Edits to a nanobody against the PadR regulator

The target is the PadR family transcriptional regulator PadR, from Armatimonadota.

Target sequence: MARELPRNDIPVFVLAVLESGPAHGYAIAREIDRRCDGGLVLRDGALYPALRALEDDGLIVGEWQPSTESGGPPRKTYRLTDEGKLEATRRATLWRSYAKNVERILGTLGGQDAEPAI

Starting nanobody, numbered sequentially along the chain: EVQLLESGGGEVQPGGSLRLSCAASGFTVSSYFMSWYRQAPGKQREWVSTITAGGKLLYAESVKGRFTISRDNAKNTLYLQMSSLRAEDTAVYYCAKVKDQDDDTQNEDNYYWGQGTLVTVKP

Co-folded model of the target and the binder:
């Protein structure tokens, strides 16, 4: 069963995608979906508040770029700032530590030699 | 309350010039992504030009080199200077303010719209 992305995790996932290069919001959402192979769902309206908060905190910056298709208004492309690169690493490290601790607590429950069904 | 009031439309000969104005209230024009759109009779509304909060100027290919977007912070007003006008520029021109600067700019529901001002370029 696909799970909705926890709102607290969306910012670190945005930072992780942008580590690979600049992207506009639609491209960020598609990359998250691709990396999760549909196992986690990004709900409508969840991404742009996260982008706004990250930009307000100085971790990403948006730049208006011409549309690649004729006749349309510009799109906002995001990239990591230097502070954003450092914060991405910090948040990813903390998340990985949390995930290890969750695995320690769960032990073998639901995870013998088969992939857990969730 | 956000309000946008366009003016400056009228009839002009081919090759002529007009300046459109959009008087804004309820927000500071220089703080926002502001755009001009136009709609010719029987056609879809089309993007013409944008000035970003940071002052970057962008234009549709059909108007590049002929139209200039600008703003006057003291008057809280957006402008579109049009020159070398052609018959195909005949349209109702709309001033538009994005509701949420980080939302999808391709979605016209993410904008406040003025009432429009008619520009007619005589054949």
């Amino acid at each position: 069963m696909a799970r909705e992305l926890p709102r607290n995790d969306i910012p670190v996932f945005v930072l992780a995608v942008l580590e690979s290069g600049p992207a506009h919001g639609y491209a960020i959402a598609r990359e998250i979906d691709r990396r999760c192979d549909g196992g986690l769902v990004l709900r409508d309206g969840a991404l742009y508040p996260a982008l706004r908060a990250l930009e307000d905190d100085g971790l990403i910056v948006g730049e208006w770029q011409p549309s690649t298709e004729s006749g349309g208004p510009p799109r906002k492309t995001y990239r990591l700032t230097d502070e954003g690169k450092l914060e991405a690493t910090r948040r990813a490290t903390l998340w990985r530590s949390y995930a290890k601790n969750v695995e320690r607590i769960l032990g073998t429950l639901g995870g013998q030699d088969a992939e857990p069904a969730i | 309350e956000v309000q946008l009031l366009e003016s400056g439309g009228g009839e002009v000969q081919p090759g002529g010039s007009l300046r459109l104005s959009c008087a804004a209230s309820g927000f500071t024009v220089s703080s926002y992504f502001m755009s001009w759109y136009r709609q010719a009779p029987g056609k879809q509304r089309e993007w013409v030009s944008t000035i970003t909060a940071g002052g970057k100027l962008l234009y549709a290919e059909s108007v590049k080199g002929r139209f200039t977007i600008s703003r006057d912070n003291a008057k809280n007003t957006l402008y579109l200077q049009m020159s070398s006008l052609r018959a195909e520029d005949t349209a109702v021109y709309y001033c538009a303010k994005v509701k949420d600067q980080d939302d999808d700019t391709q979605n016209e529901d993410n904008y406040y719209w003025g009432q429009g001002t008619l520009v007619t370029v005589k054949p």

All structures and binding effects described here are computed rather than measured.

1. Problem: True or false: compared with the starting nanobody, our first baseline, Q106V changes predicted binding very little. Solution: False; predicted binding deteriorates. In the binder's CDR3 loop, Q106 hydrogen-bonds to the backbone of target P73 and rests against target P73 and R75. Valine is shorter and its side chain cannot form that bond, a plausible cause, although the variant cannot be placed reliably on the target. Q106 stays.

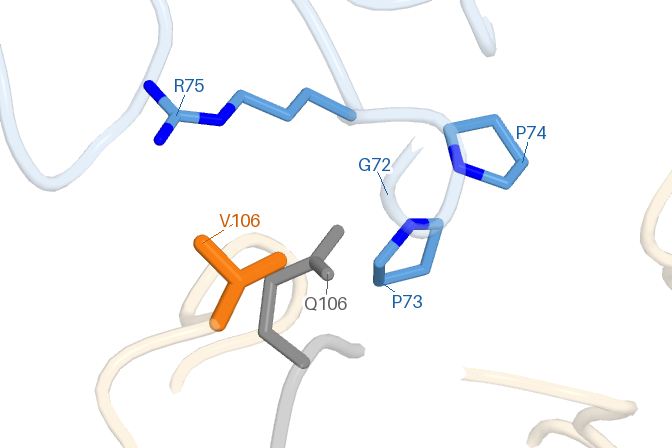
Q106V beside target G72, P73, P74 and R75, with the old side chain gray, the new one orange and target residues blue. Only one of the repeated predictions is pictured each time, with dashes for its possible hydrogen bonds; the description keeps to bonds found in a majority of the models.

2. Problem: If T50L is made, does predicted binding suffer? Solution: No, it is expected to hold steady. Binder T50, in CDR2, sits against P74 in a target loop. The leucine variant's position is uncertain, so it is unclear how the larger, nonpolar side chain fits. The baseline keeps T50.

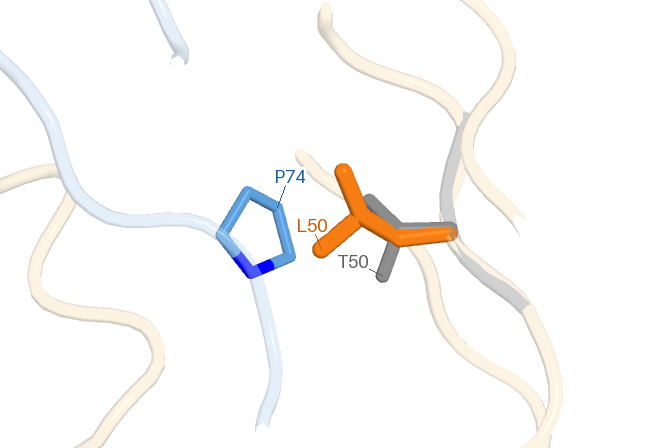
T50L near target P74, with the variant overlaid on the baseline's pose.

3. Problem: Is the D102E variant predicted to be a poorer binder than the baseline? Solution: No, it is modelled as roughly equivalent. Binder D102, in CDR3, forms salt bridges with target R52 and K76 but lies near the like charge of target E55. The longer glutamate keeps the negative charge and only grazes target Y48, R52 and K76. This suggests that the salt bridges bring little net benefit. D102 stays.

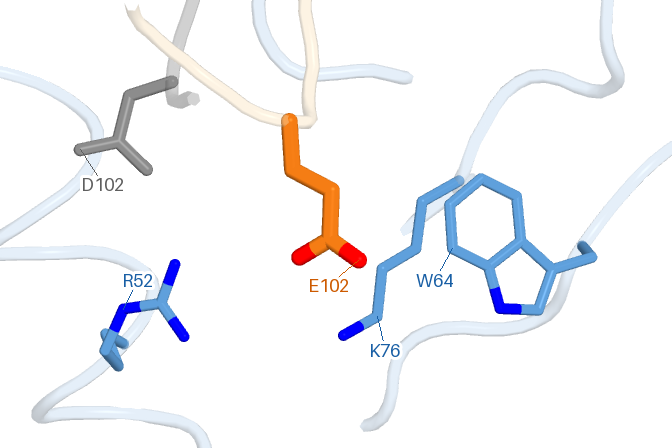
D102E with target R52, W64 and K76, the old binder overlaid on the new pose.

4. Problem: In predicted binding, is Q101V an improvement or a regression? Solution: Neither; it performs on par with the baseline. Binder Q101, in CDR3, only brushes target W64 and K76, so there may be little to lose. No dependable placement emerges for the valine variant, and the edit is set aside.

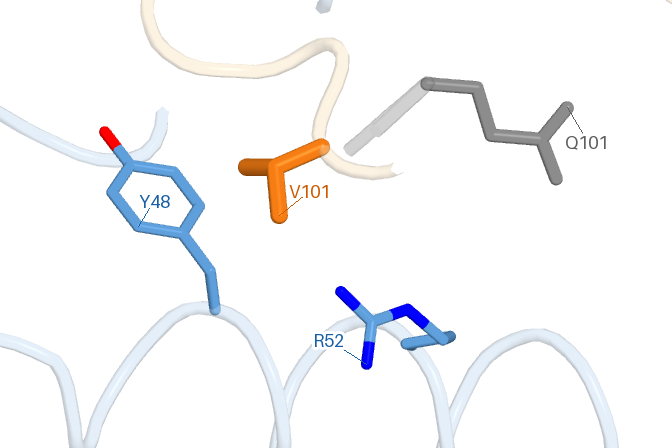
Q101V overlaid on the baseline's pose, with target Y48 and R52.

5. Problem: Is it correct to say that D102M outperforms the baseline in predicted binding? Solution: Incorrect; performance is on par. Methionine removes the charge behind both the attraction to target R52 and K76 and the repulsion from target E55. These effects may offset each other, but the variant's own contacts are unresolved. The baseline is unchanged.

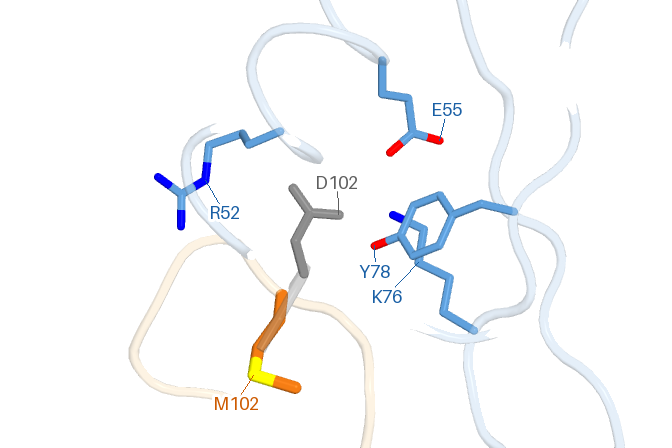
D102M overlaid on the baseline's pose, among target R52, E55, K76 and Y78.

6. Problem: True or false: D103Y makes very little difference to predicted binding. Solution: False; predicted binding improves. Binder D103, in CDR3, scarcely reaches Y48 on a target helix. Tyrosine lies against target Y48 and D44 and hydrogen-bonds to D44. Its ring probably supplies contact surface that the short aspartate lacks, while its hydroxyl suits an acidic neighbor. D103Y joins the baseline.

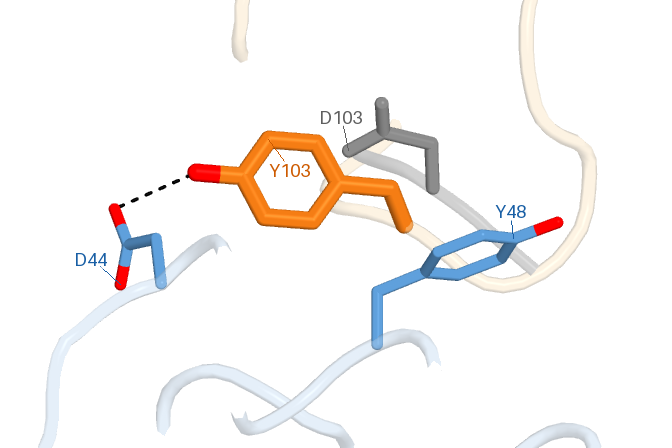
D103Y beside target D44 and Y48.

7. Problem: If D100G is made, does predicted binding suffer? Solution: Yes, it does. Binder D100, in CDR3, forms a salt bridge with target R52 in the starting design but has no consistent target contact in this baseline. The glycine variant's placement is uncertain, so contacts do not explain the loss. Glycine may make the loop too flexible. D100 stays.

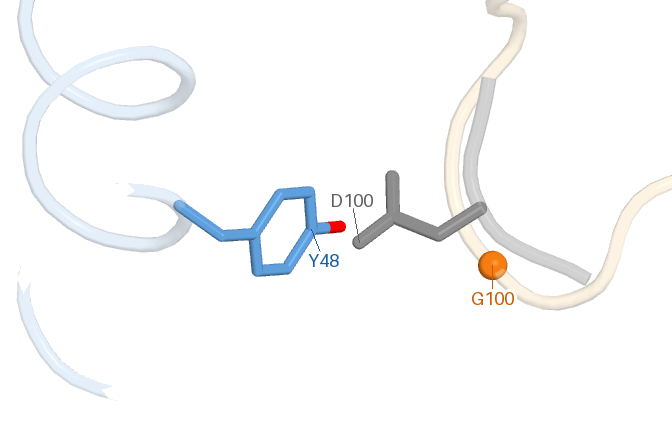
D100G overlaid on the baseline's pose, near target Y48.

8. Problem: Is the D100V variant expected to bind more poorly than the baseline? Solution: Yes, it is a poorer binder in prediction. Again there is no persistent contact to lose and no trustworthy new arrangement to inspect. Since flexible glycine and branched valine both fall short, flexibility alone is an unlikely explanation; aspartate's charge or its influence on loop shape may matter. The edit is dropped.

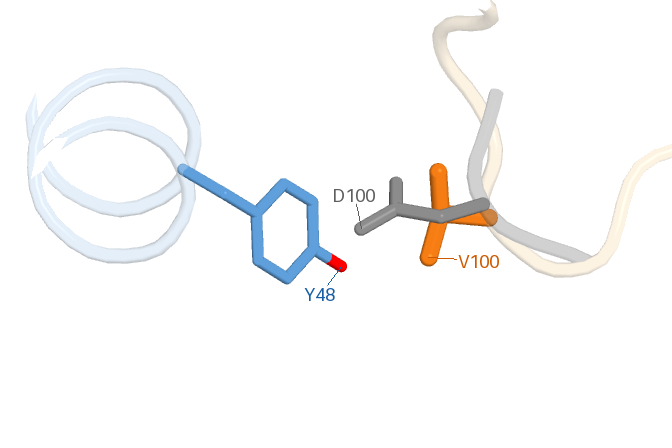
D100V overlaid on the baseline's pose, near target Y48.

9. Problem: In predicted binding, is Y111F an improvement or a regression? Solution: A large regression. Binder Y111, in CDR3, makes only glancing contact with target P73, and the variant cannot be positioned with confidence. That light contact does not account for such a loss. The edit removes only a hydroxyl, which might help support the loop's conformation. Y111 stays.

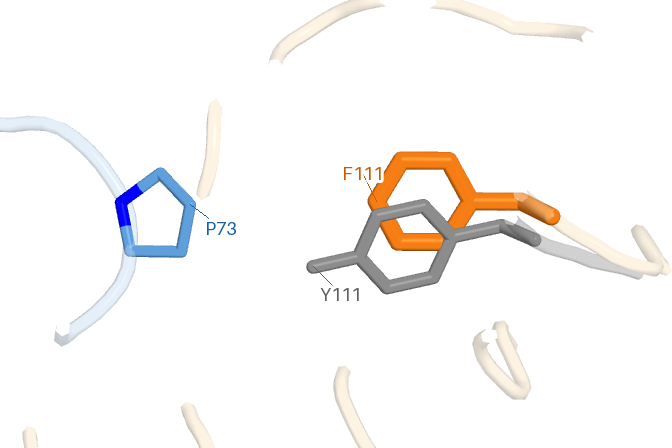
Y111F overlaid on the baseline's pose, beside target P73.

10. Problem: Is it correct to say that L58F outperforms the baseline in predicted binding? Solution: Correct; it does. Binder L58, in CDR2, touches target P66 and P74. Phenylalanine keeps both and also reaches W64 on a target strand, while binder F33 gains contact with target P73. A flat aromatic ring is well suited to tryptophan and proline surfaces, which likely explains the gain. The baseline becomes L58F/D103Y.

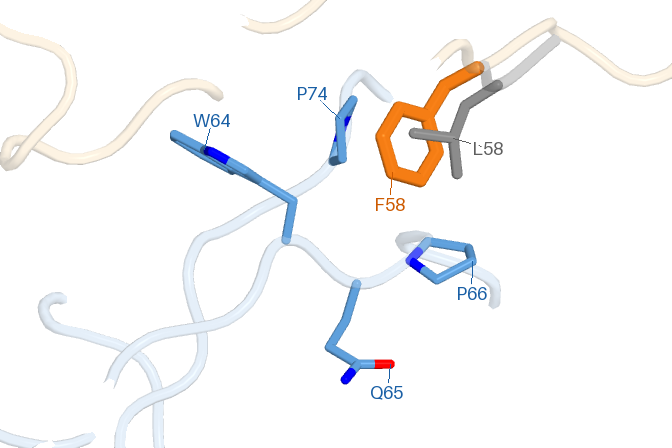
L58F with target W64, Q65, P66 and P74.

11. Problem: True or false: compared with the baseline, F58I changes predicted binding very little. Solution: False; predicted binding deteriorates. Isoleucine keeps target P74 but loses W64 and P66. Binder F33, W47 and T52 also lose their contacts with target P73, P74 and W64, respectively. With both leucine and isoleucine behind phenylalanine, the ring's reach and shape seem to matter beyond hydrophobicity alone. F58 stays.

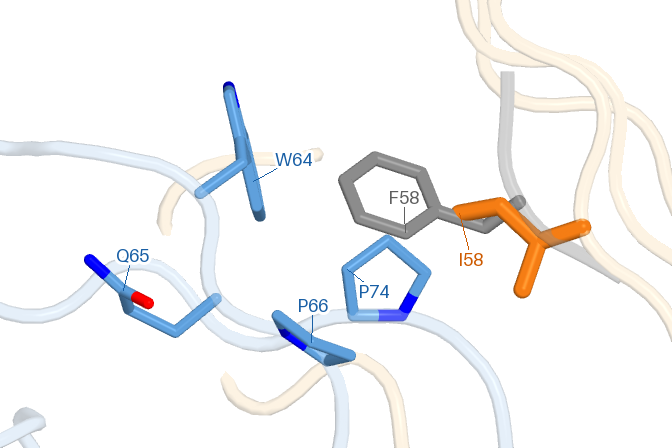
F58I with target W64, Q65, P66 and P74.

12. Problem: If D102Y is made, does predicted binding suffer? Solution: No, it actually improves. The binder gives up aspartate's salt bridges with target R52 and K76, along with its repulsion from target E55. Tyrosine settles against Y48, L51, R52 and E55 on the target helix and Y78 on a strand, and hydrogen-bonds to E55. Neutral methionine brings no gain here, so the ring and hydroxyl probably matter more than charge removal. Binder Q101 and Y103 lose their packing against target W64 and D44, respectively, yet the baseline advances to L58F/D102Y/D103Y.

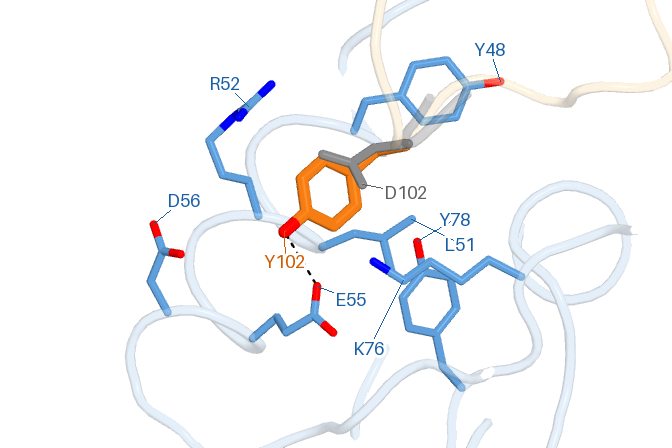
D102Y among target Y48, L51, R52, E55, D56, K76 and Y78.

13. Problem: Is the F33W variant predicted to be a poorer binder than the baseline? Solution: Yes, a poorer one. Binder F33, in CDR1, lies against target W64, P73 and P74; tryptophan keeps only W64 and P74. Binder T50 also loses target P74, and binder K56 loses its salt bridge with target E63 and its hydrogen bond to the backbone of target W64. The bulkier ring may push neighboring CDR2 away from the target. F33 stays.

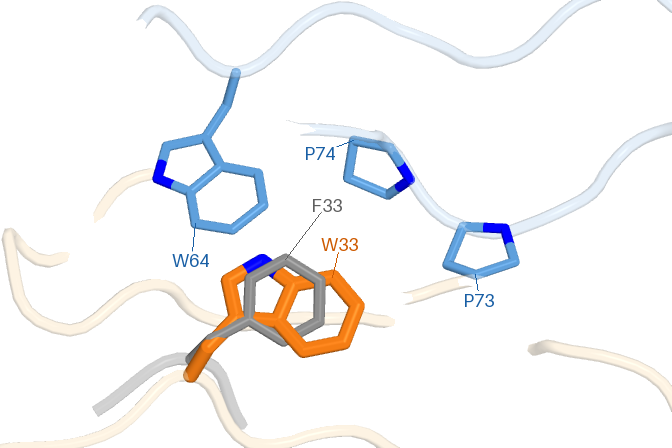
F33W beside target W64, P73 and P74.

14. Problem: In predicted binding, is Y103D an improvement or a regression? Solution: A regression. Restoring aspartate reduces the packing against target Y48 to a faint touch, and binder F33 loses target P73. Tyrosine is thus favored even in a baseline where it no longer engages target D44, which points to Y48 as a useful partner. Y103 stays.

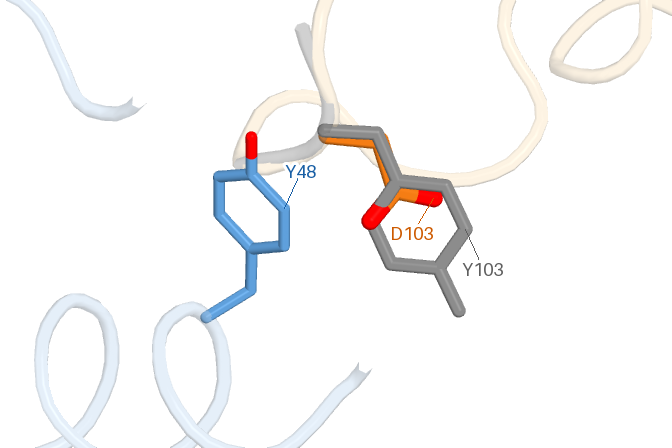
Y103D beside target Y48.

15. Problem: Is it correct to say that Y103I outperforms the baseline in predicted binding? Solution: Incorrect; it underperforms. Isoleucine rests against target Y48 as tyrosine does, and binder Q101 even gains contact with target W64, so the contacts alone do not explain the result. An aromatic ring may match Y48 better than a branched aliphatic side chain. The edit is not kept.

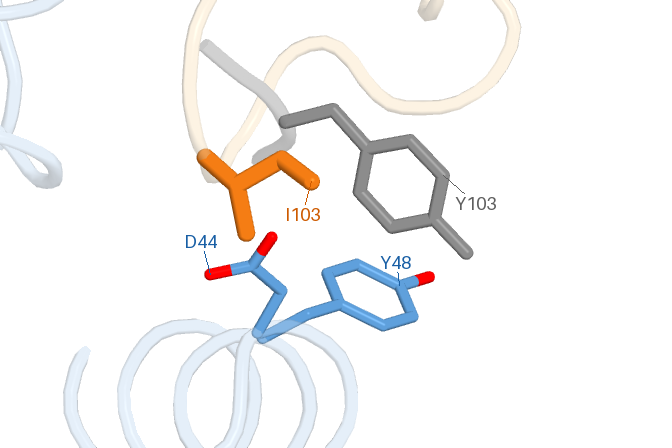
Y103I with target D44 and Y48.

The best design overall is L58F/D102Y/D103Y. It is predicted to bind far better than the starting nanobody, and its interface is modelled with moderate confidence.

Final nanobody: EVQLLESGGGEVQPGGSLRLSCAASGFTVSSYFMSWYRQAPGKQREWVSTITAGGKLFYAESVKGRFTISRDNAKNTLYLQMSSLRAEDTAVYYCAKVKDQYYDTQNEDNYYWGQGTLVTVKP

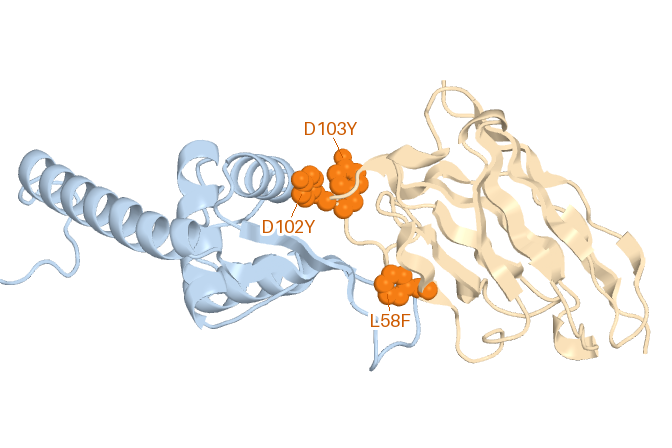
The whole final complex, with the target pale blue, the binder pale orange and side chains that differ from the start as orange spheres.

The predictions favor aromatic side chains against two parts of this target. One is the surface formed by target W64, P66, P73 and P74. Binder F33 and F58 cover it, supported by framework W47 and by T50 and T52. Size and shape appear to count: phenylalanine is preferred to leucine or isoleucine at binder position 58, and to the larger tryptophan at 33.

The other is the target's helical face from Y48 to E55, with nearby Y78. Here the predictions favor tyrosine at binder positions 102 and 103. Tyrosine at 102 offers broad packing and a hydrogen bond, and does better than an acidic side chain despite the positive charges nearby. At 103, aspartate and isoleucine are both disfavored.

Polar contacts complete the modelled interface. Binder K56, D100 and D104 form salt bridges with target E63, R52 and R75, respectively, while binder T105 and Q106 hydrogen-bond to the target's loop backbone, with Q106 also bonding to target S67 and S70. Of these binder positions, only 100 and 106 are probed by edits. The predictions favor keeping aspartate and glutamine there, avoiding valine at either and glycine at 100, and preserving the hydroxyl of binder Y111 even though that residue hardly meets the target.